The binder in this run covers a surface of a PRC-barrel domain-containing protein from an unclassified Candidatus Bathyarchaeota archaeon. That surface combines strands, loops and short helical stretches, with polar and hydrophobic side chains close together.

Target sequence: MLAGNLYDKIVYSKDMVELGKVKNFEINPDGMKVTHFILKLENDAAKQLLGKRPRLRQAKVRVKTENIENIKDAIILGQSVEELKGTIDKL

Starting binder, 65 residues: GAAPRSEYGRYVIPVDDLSPEAMEALARGDLKSLADALRELLRVSRDPENRATIREVLEEIERRQ

Folding the sequences together gives this model.
């Protein structure tokens, strides 16, 4: 369950790589629950996670809300960049 | 345009449009509090595509209650 305000906070991987900011929530109509958020990636993070140079439009990925480990001044995910490569979905 | 996200099996709501109360209701997964927060958001939202998505989510919540 999400706790706290996600607005305007920087999202970091477990190994403290700055990833980007939350742009959208996804509500799954089967149960009407928030299951994913859409993360708008910084250019360096996009290169690390997706293996490509950022284009003019910024890359977006879907991340499971279960991945959020901590929310204080920033959002910390429970997976390293390497682990996130296997669990995120590119938009 | 942006079709209602139910066509893709998910509803997508921009974080920038959510009030703190709506975000907490969403985080709790409380359908009644979520519906209340979305009704409030609908009163102030200006983006037609976001409004359509919010309306569709509200209708779905009401069907489940």
């Amino acid at each position: 369950m999400l706790a706290g305000n996600l607005y305007d906070k920087i999202v970091y991987s477990k190994d403290m790589v700055e990833l980007g900011k939350v742009k959208n929530f996804e509500i799954n109509p089967d149960g009407m629950k928030v299951t994913h958020f859409i993360l708008k990636l910084e250019n360096d993070a996009a290169k690390q996670l997706l293996g490509k140079r950022p284009r003019l439009r910024q890359a977006k990925v879907r991340v499971k809300t279960e991945n959020i480990e901590n929310i204080k001044d920033a959002i910390i995910l429970g997976q390293s960049v390497e682990e996130l490569k296997g669990t995120i979905d590119k938009l | 345009g942006a079709a209602p996200r139910s066509e893709y099996g998910r509803y997508v709501i921009p974080v920038d449009d959510l009030s703190p109360e709506a975000m907490e209701a969403l985080a709790r997964g409380d359908l009644k509090s979520l519906a209340d927060a979305l009704r409030e958001l609908l009163r102030v939202s200006r983006d037609p595509e976001n409004r359509a998505t919010i309306r569709e989510v509200l209708e779905e919540i009401e069907r489940r209650q």

Every structure here is computed, and every gain, loss or tie is an estimate rather than a measurement. Each variant edits the template, meaning the best binder so far. The first template is the starting design, which has no reliably modelled placement on the target.

## Variant 1: V15→I + D16→E + L26→F

Binder loop residues V15 and D16 and first-helix L26 have no assignable contacts. The variant is predicted to keep roughly the template's affinity. These conservative edits leave the placement uncertain, and the template stays.

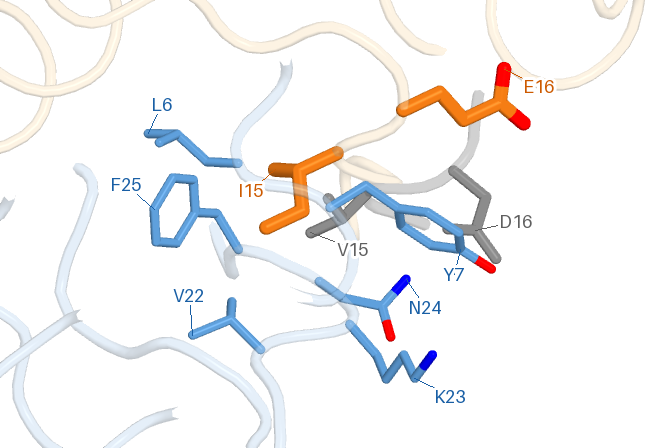
V15→I + D16→E near target Y7 and V22 to F25, with old side chains gray, new ones orange and target residues blue. These views use one predicted model apiece and draw its polar contacts as dashes; the text follows the consensus of the predictions, so the two can differ.

## Variant 2: G9→N + A27→R + L31→I

These edits fall in a loop and the first two helices, again without known partners. The predicted result for binding is near parity. The binder still has no settled position, and the edits are dropped.

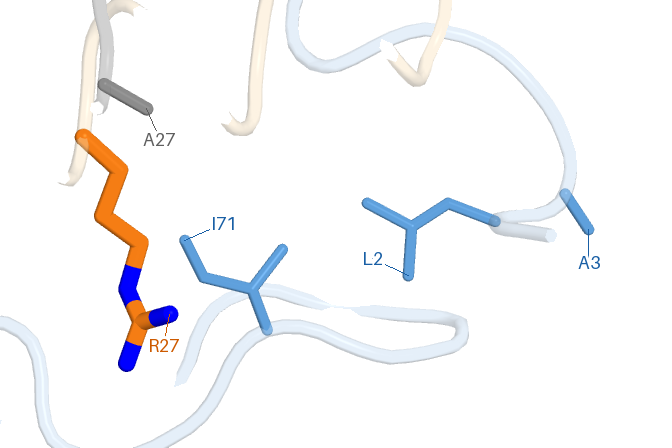
A27→R near target L2, A3 and I71.

## Variant 3: M23→L + L31→V + E60→I

The binder changes once in each helix, at residues with no established contacts. Predicted binding is impaired. No dependable interface emerges to explain why.

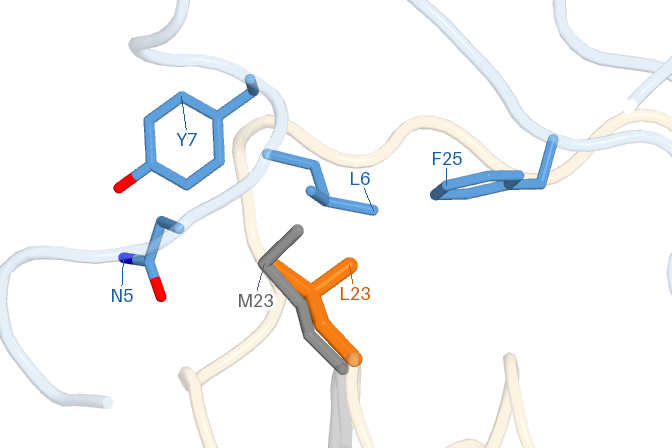
M23→L near target L6, Y7 and F25.

## Variant 4: R10→W + P14→N + V15→D

These residues lie in and around the binder's strand, their partners unknown. My read of the prediction is a probable loss in affinity. The placement remains unresolved, so no single edit can be blamed.

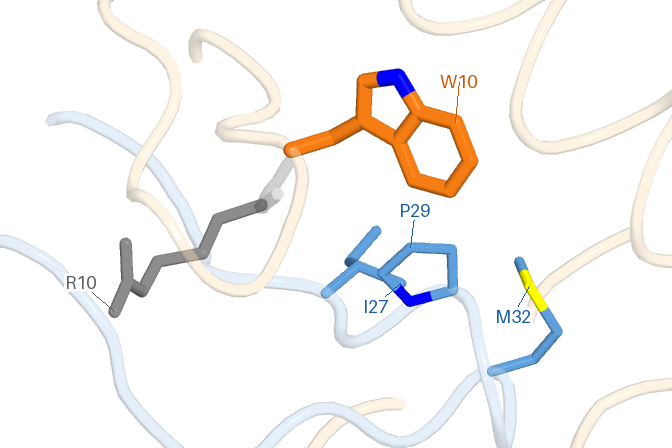
R10→W near target I27, P29 and M32, with the old binder laid onto the new pose.

## Variant 5: Y11→L

Strand residue Y11 has no assigned contacts either. This is probably a worse binder, by prediction. The aromatic ring may matter, though there is no trustworthy complex to show how.

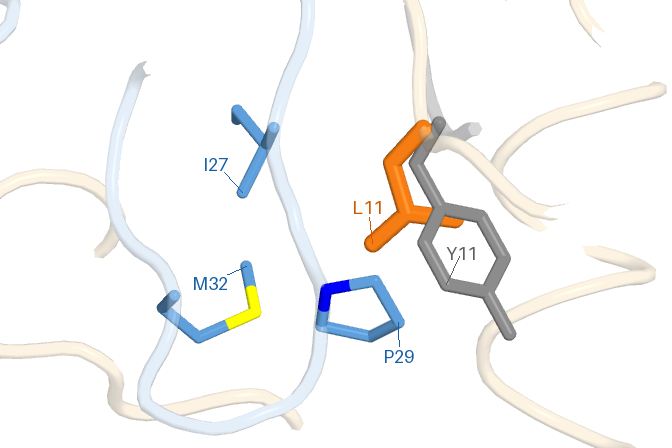
Y11→L near target I27, P29 and M32.

## Variant 6: R10→Q

R10, still without defined partners, sits in the loop just before the strand. Taken on its own, the edit appears to favor predicted binding, and it enters the template.

The binder now docks with confidence. Q10 lies against target E26, I27 and N28, hydrogen bonding to T35 and the N28 backbone. A neutral amide can both donate and accept hydrogen bonds, and may fit here better than a long cation.

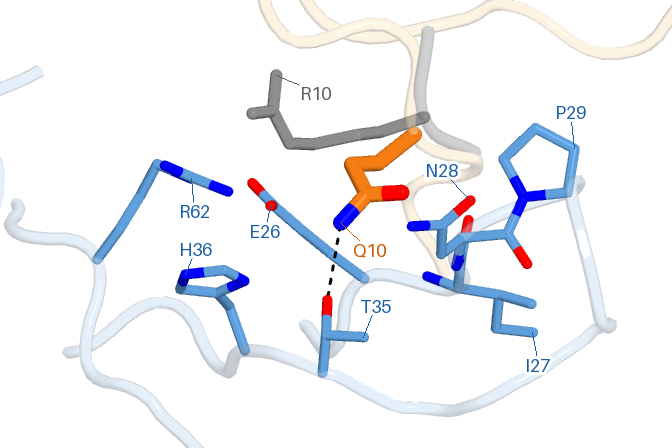
R10→Q near target E26, N28, T35 and R62.

## Variant 7: Q10→N + P20→S + A27→L

Q10 makes the bonds just described. In the first helix, P20 rests on target Y7 and K9, while A27 has no steady partner. The variant is predicted to gain a great deal of affinity and becomes the template.

N10 hydrogen bonds to target E26, and S20 to target K9 and the K72 backbone. L27 reaches target T65, I68 and I71, and binder L18 gains a backbone bond to target Y7. Burying leucine in a largely hydrophobic patch plausibly helps, but the three edits share the credit.

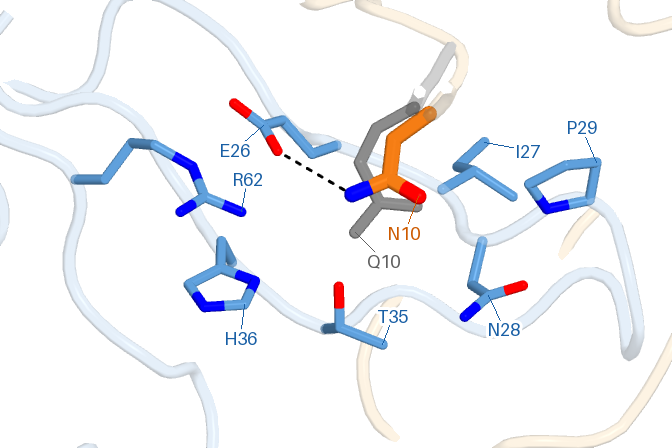
Q10→N near target E26, I27 and N28.

## Variant 8: N10→E + D17→L + L18→D

N10 bonds to target E26. In the loop after the strand, D17 touches target L6, and L18 contacts target K9, V22 and F25 besides bonding to Y7. The computed result for binding is a large loss.

E10 forms a salt bridge with target R62 but brings its negative charge close to E26. D18 loses the leucine's contacts and meets only target L6, which L17 merely grazes. Repulsion and lost hydrophobic contact probably outweigh the new bridge.

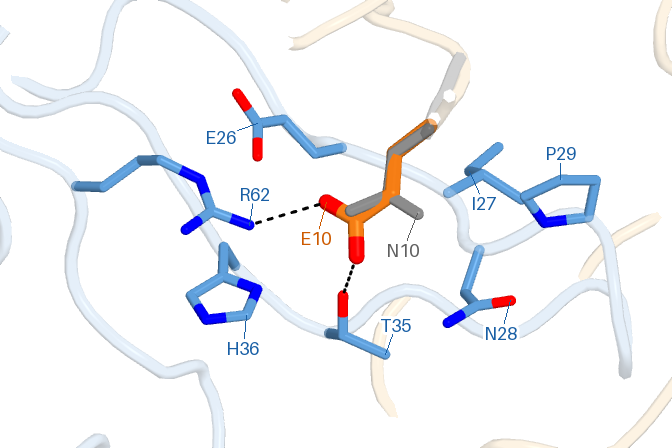
N10→E near target E26, T35 and R62.

## Variant 9: S6→Q + I13→N

Loop residue S6 brushes target E26. Strand residue I13 pairs with the backbone of target F25 and leans on I27. Predicted binding is severely impaired, and the complex loses its reliable placement. A polar side chain in the middle of the paired strand is a likely cause, though Q6 may contribute.

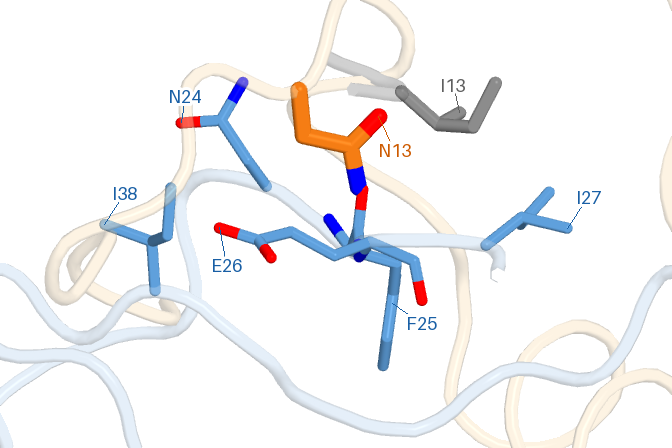
I13→N near target F25 and I27, with the variant laid onto the earlier design's pose.

## Variant 10: S6→N + L26→G

S6 has only its faint contact with target E26, while L26 sits against target F25 and V34. I read the prediction as a probable gain in affinity, and both edits are carried forward.

The binder shifts. N6 hydrogen bonds to target E26, G26 makes a backbone bond with target V34, and N10 adds a bond to target N28. Removing the leucine may let the helix approach more closely, but that cannot be separated from the new amide's effect.

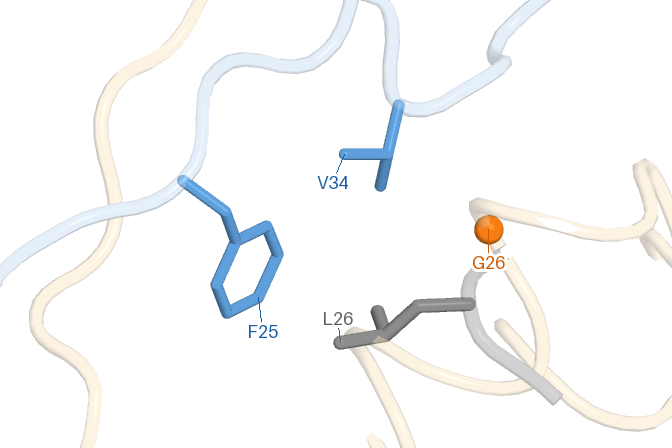
L26→G near target F25 and V34.

## Variant 11: I13→V

I13 now touches target F25 with its side chain as well as pairing with its backbone. The computed verdict is probably a weaker binder. V13 keeps both contacts, but binder L34 loses touch with target I27. The missing carbon may loosen the packing between the binder's strand and second helix.

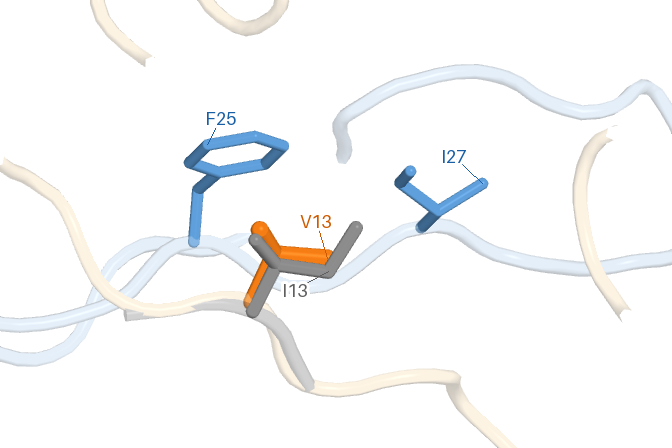
I13→V near target F25 and I27.

## Variant 12: Y11→I + V15→M + E24→Y

Y11 pairs with target I27 and covers I27, P29 and M32. V15 bonds to the target K23 backbone and contacts Y7 and V22 through F25. Helix residue E24 touches target A3 and L6. Together, the edits appear to strongly disfavor predicted binding.

I11 keeps only its backbone bond, M15 touches only target F25, and Y24 meets target L6 and I71. Weakening both ends of the strand probably costs more than Y24 adds.

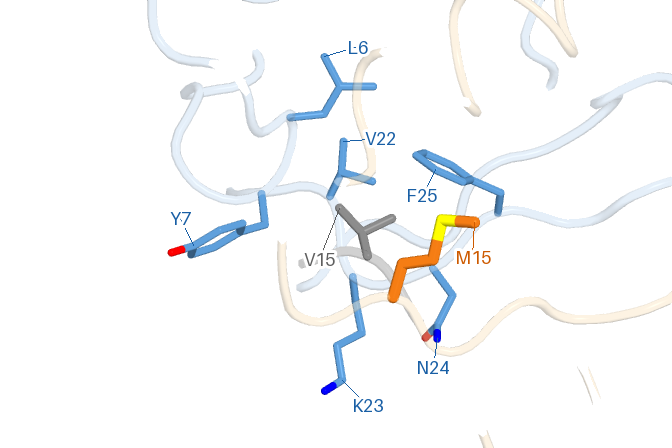
V15→M near target Y7, K23 and F25.

## Variant 13: N10→L + S20→Y + E60→L

N10 bonds to target E26 and N28, S20 bonds to the target L6 backbone, and third-helix E60 rests on target M32. The variant is predicted to lose much of its affinity.

L10 and L60 keep their neighbors, and Y20 lies on target L6 and K9, but the hydrogen bonds from positions 10 and 20 vanish. Hydrophobic bulk seems a poor substitute at these two sites.

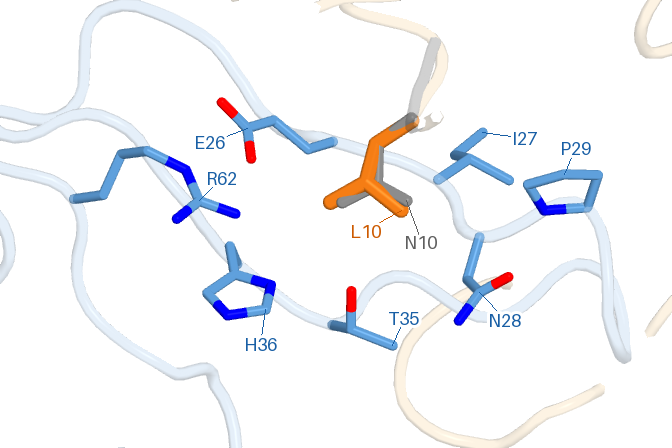
N10→L near target E26, I27 and N28.

## Variant 14: Y8→I + E24→V + L27→R

Loop residue Y8 lies against target R62, E24 against target A3 and L6, and L27 against target V34 and T65. The modelled result for binding is a loss.

I8 still meets R62, but V24 has no steady partner. R27 bonds to the backbone of target T65 and I68 while giving up V34. Those bonds may not repay the cost of bringing a charge into a hydrophobic patch.

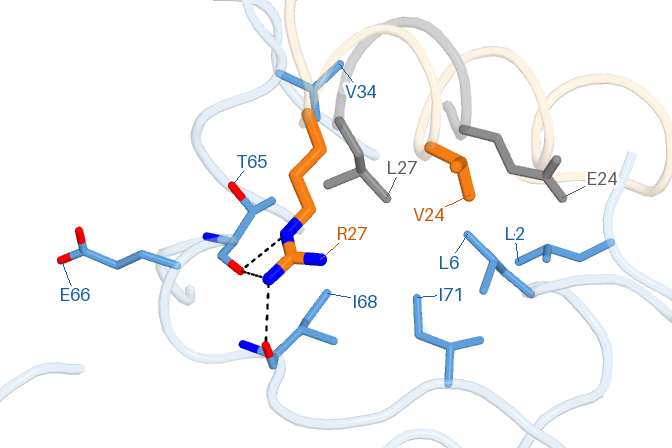
L27→R + E24→V near target L6, V34, T65 and I68.

## Variant 15: Y8→K

This edit alone replaces the ring lying on target R62. There is little net effect on predicted binding, so the template stays. K8 forms a salt bridge with target D89 but also sits close to the positive R62, and the two effects may cancel.

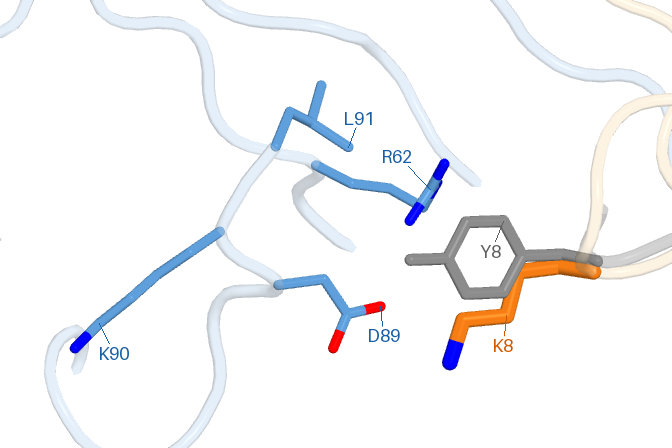
Y8→K near target R62 and D89.

## Variant 16: N6→F + L27→F + R64→N

N6 bonds to target E26, and L27 contacts target V34 and T65. Near the binder's end, R64 bonds to the backbone of target P29 and D30 and touches M32. My reading of the prediction is a probable large loss in affinity.

F27 spreads across target F25, F37, T65, I68 and I71, but F6 finds no stable partner and N64 only skims M32. The lost hydrogen bonds could explain the outcome, so phenylalanine's own effect at 27 remains open.

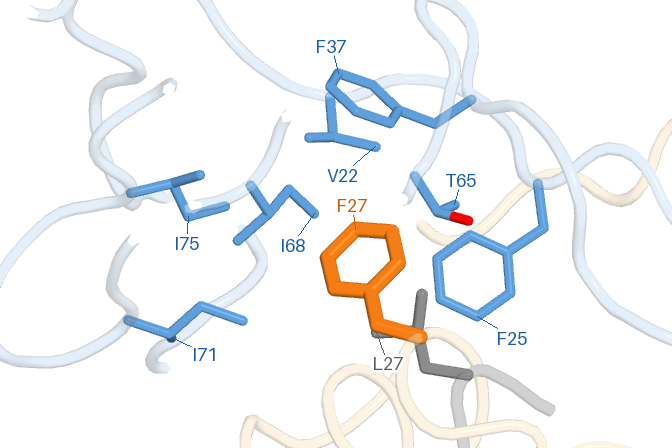
L27→F near target F25, F37, T65, I68 and I71.

## Variant 17: L27→A

This edit removes most of the side chain contacting target V34 and T65. The prediction marks it as probably a far worse binder.

A27 hardly reaches either residue, and binder M23 loses target V22 and F25. New backbone bonds from binder L18 and S20 do not compensate. This isolated edit suggests that leucine anchors the helix and contributed to variant 7's gain.

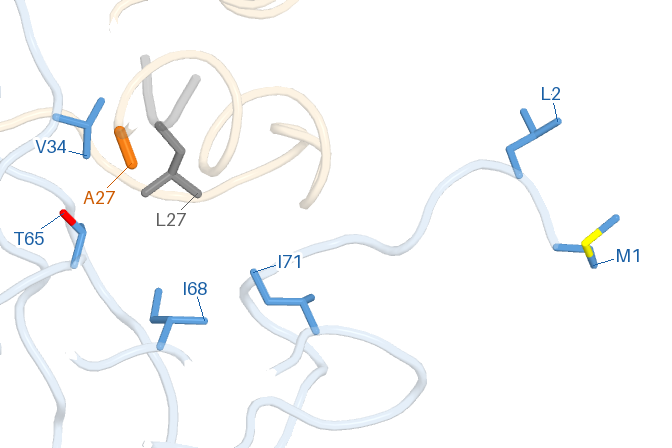
L27→A near target V34, T65, I68 and I71.

## Variant 18: P14→D + D16→S + M23→A

P14 lightly touches target K23 through F25, and D16 grazes target Y7. M23 contacts target L6, V22, F25 and F37. Taken together, the edits appear to favor predicted binding, and they are kept.

D14 forms a salt bridge with target K23, S16 settles against Y7, and A23 retains L6 and F25. Binder L18 and S20 gain backbone bonds to target L6 and G4. Charge pairing and a closer helix are plausible reasons, though neither is tested alone.

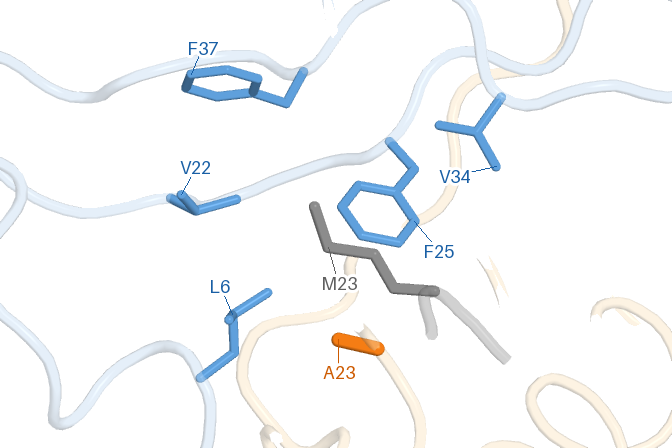
M23→A near target L6, V22, F25 and F37.

## The resulting design

Variant 18 is the best overall, with a confidently modelled interface and far better predicted binding than the start. It carries S6→N + R10→N + P14→D + D16→S + P20→S + M23→A + L26→G + A27→L.

Final binder: GAAPRNEYGNYVIDVSDLSSEAAEAGLRGDLKSLADALRELLRVSRDPENRATIREVLEEIERRQ

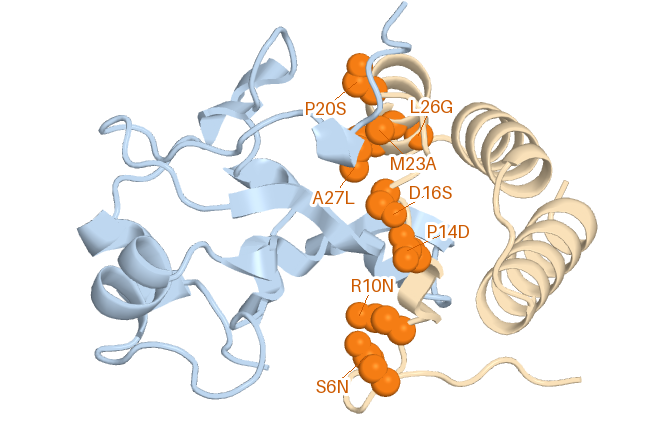
The final complex, with the target pale blue, the binder pale orange and side chains that differ from the start as orange spheres.

## What this target wants

The predictions favor a binder strand that pairs with target K23, F25 and I27 through binder positions 15, 13 and 11. Tyrosine at 11 and isoleucine at 13 each beat a smaller replacement tested alone. Leucine at 27 supplies a hydrophobic anchor against target F25, V34 and T65.

Around this core, the favored design places neutral amides at binder 6 and 10 for target E26 and N28, and an acid at 14 for target K23. It keeps binder L18, V15 and R64, the last bonding to the target's P29–D30 loop, and uses small residues at 20, 23 and 26. Most of these preferences come from combined edits and are less certain.

The predictions argue against shrinking binder 13 or 27, placing an acid beside target E26, and trading hydrogen bonds for hydrophobic bulk. A new salt bridge offers little when it also brings like charges together.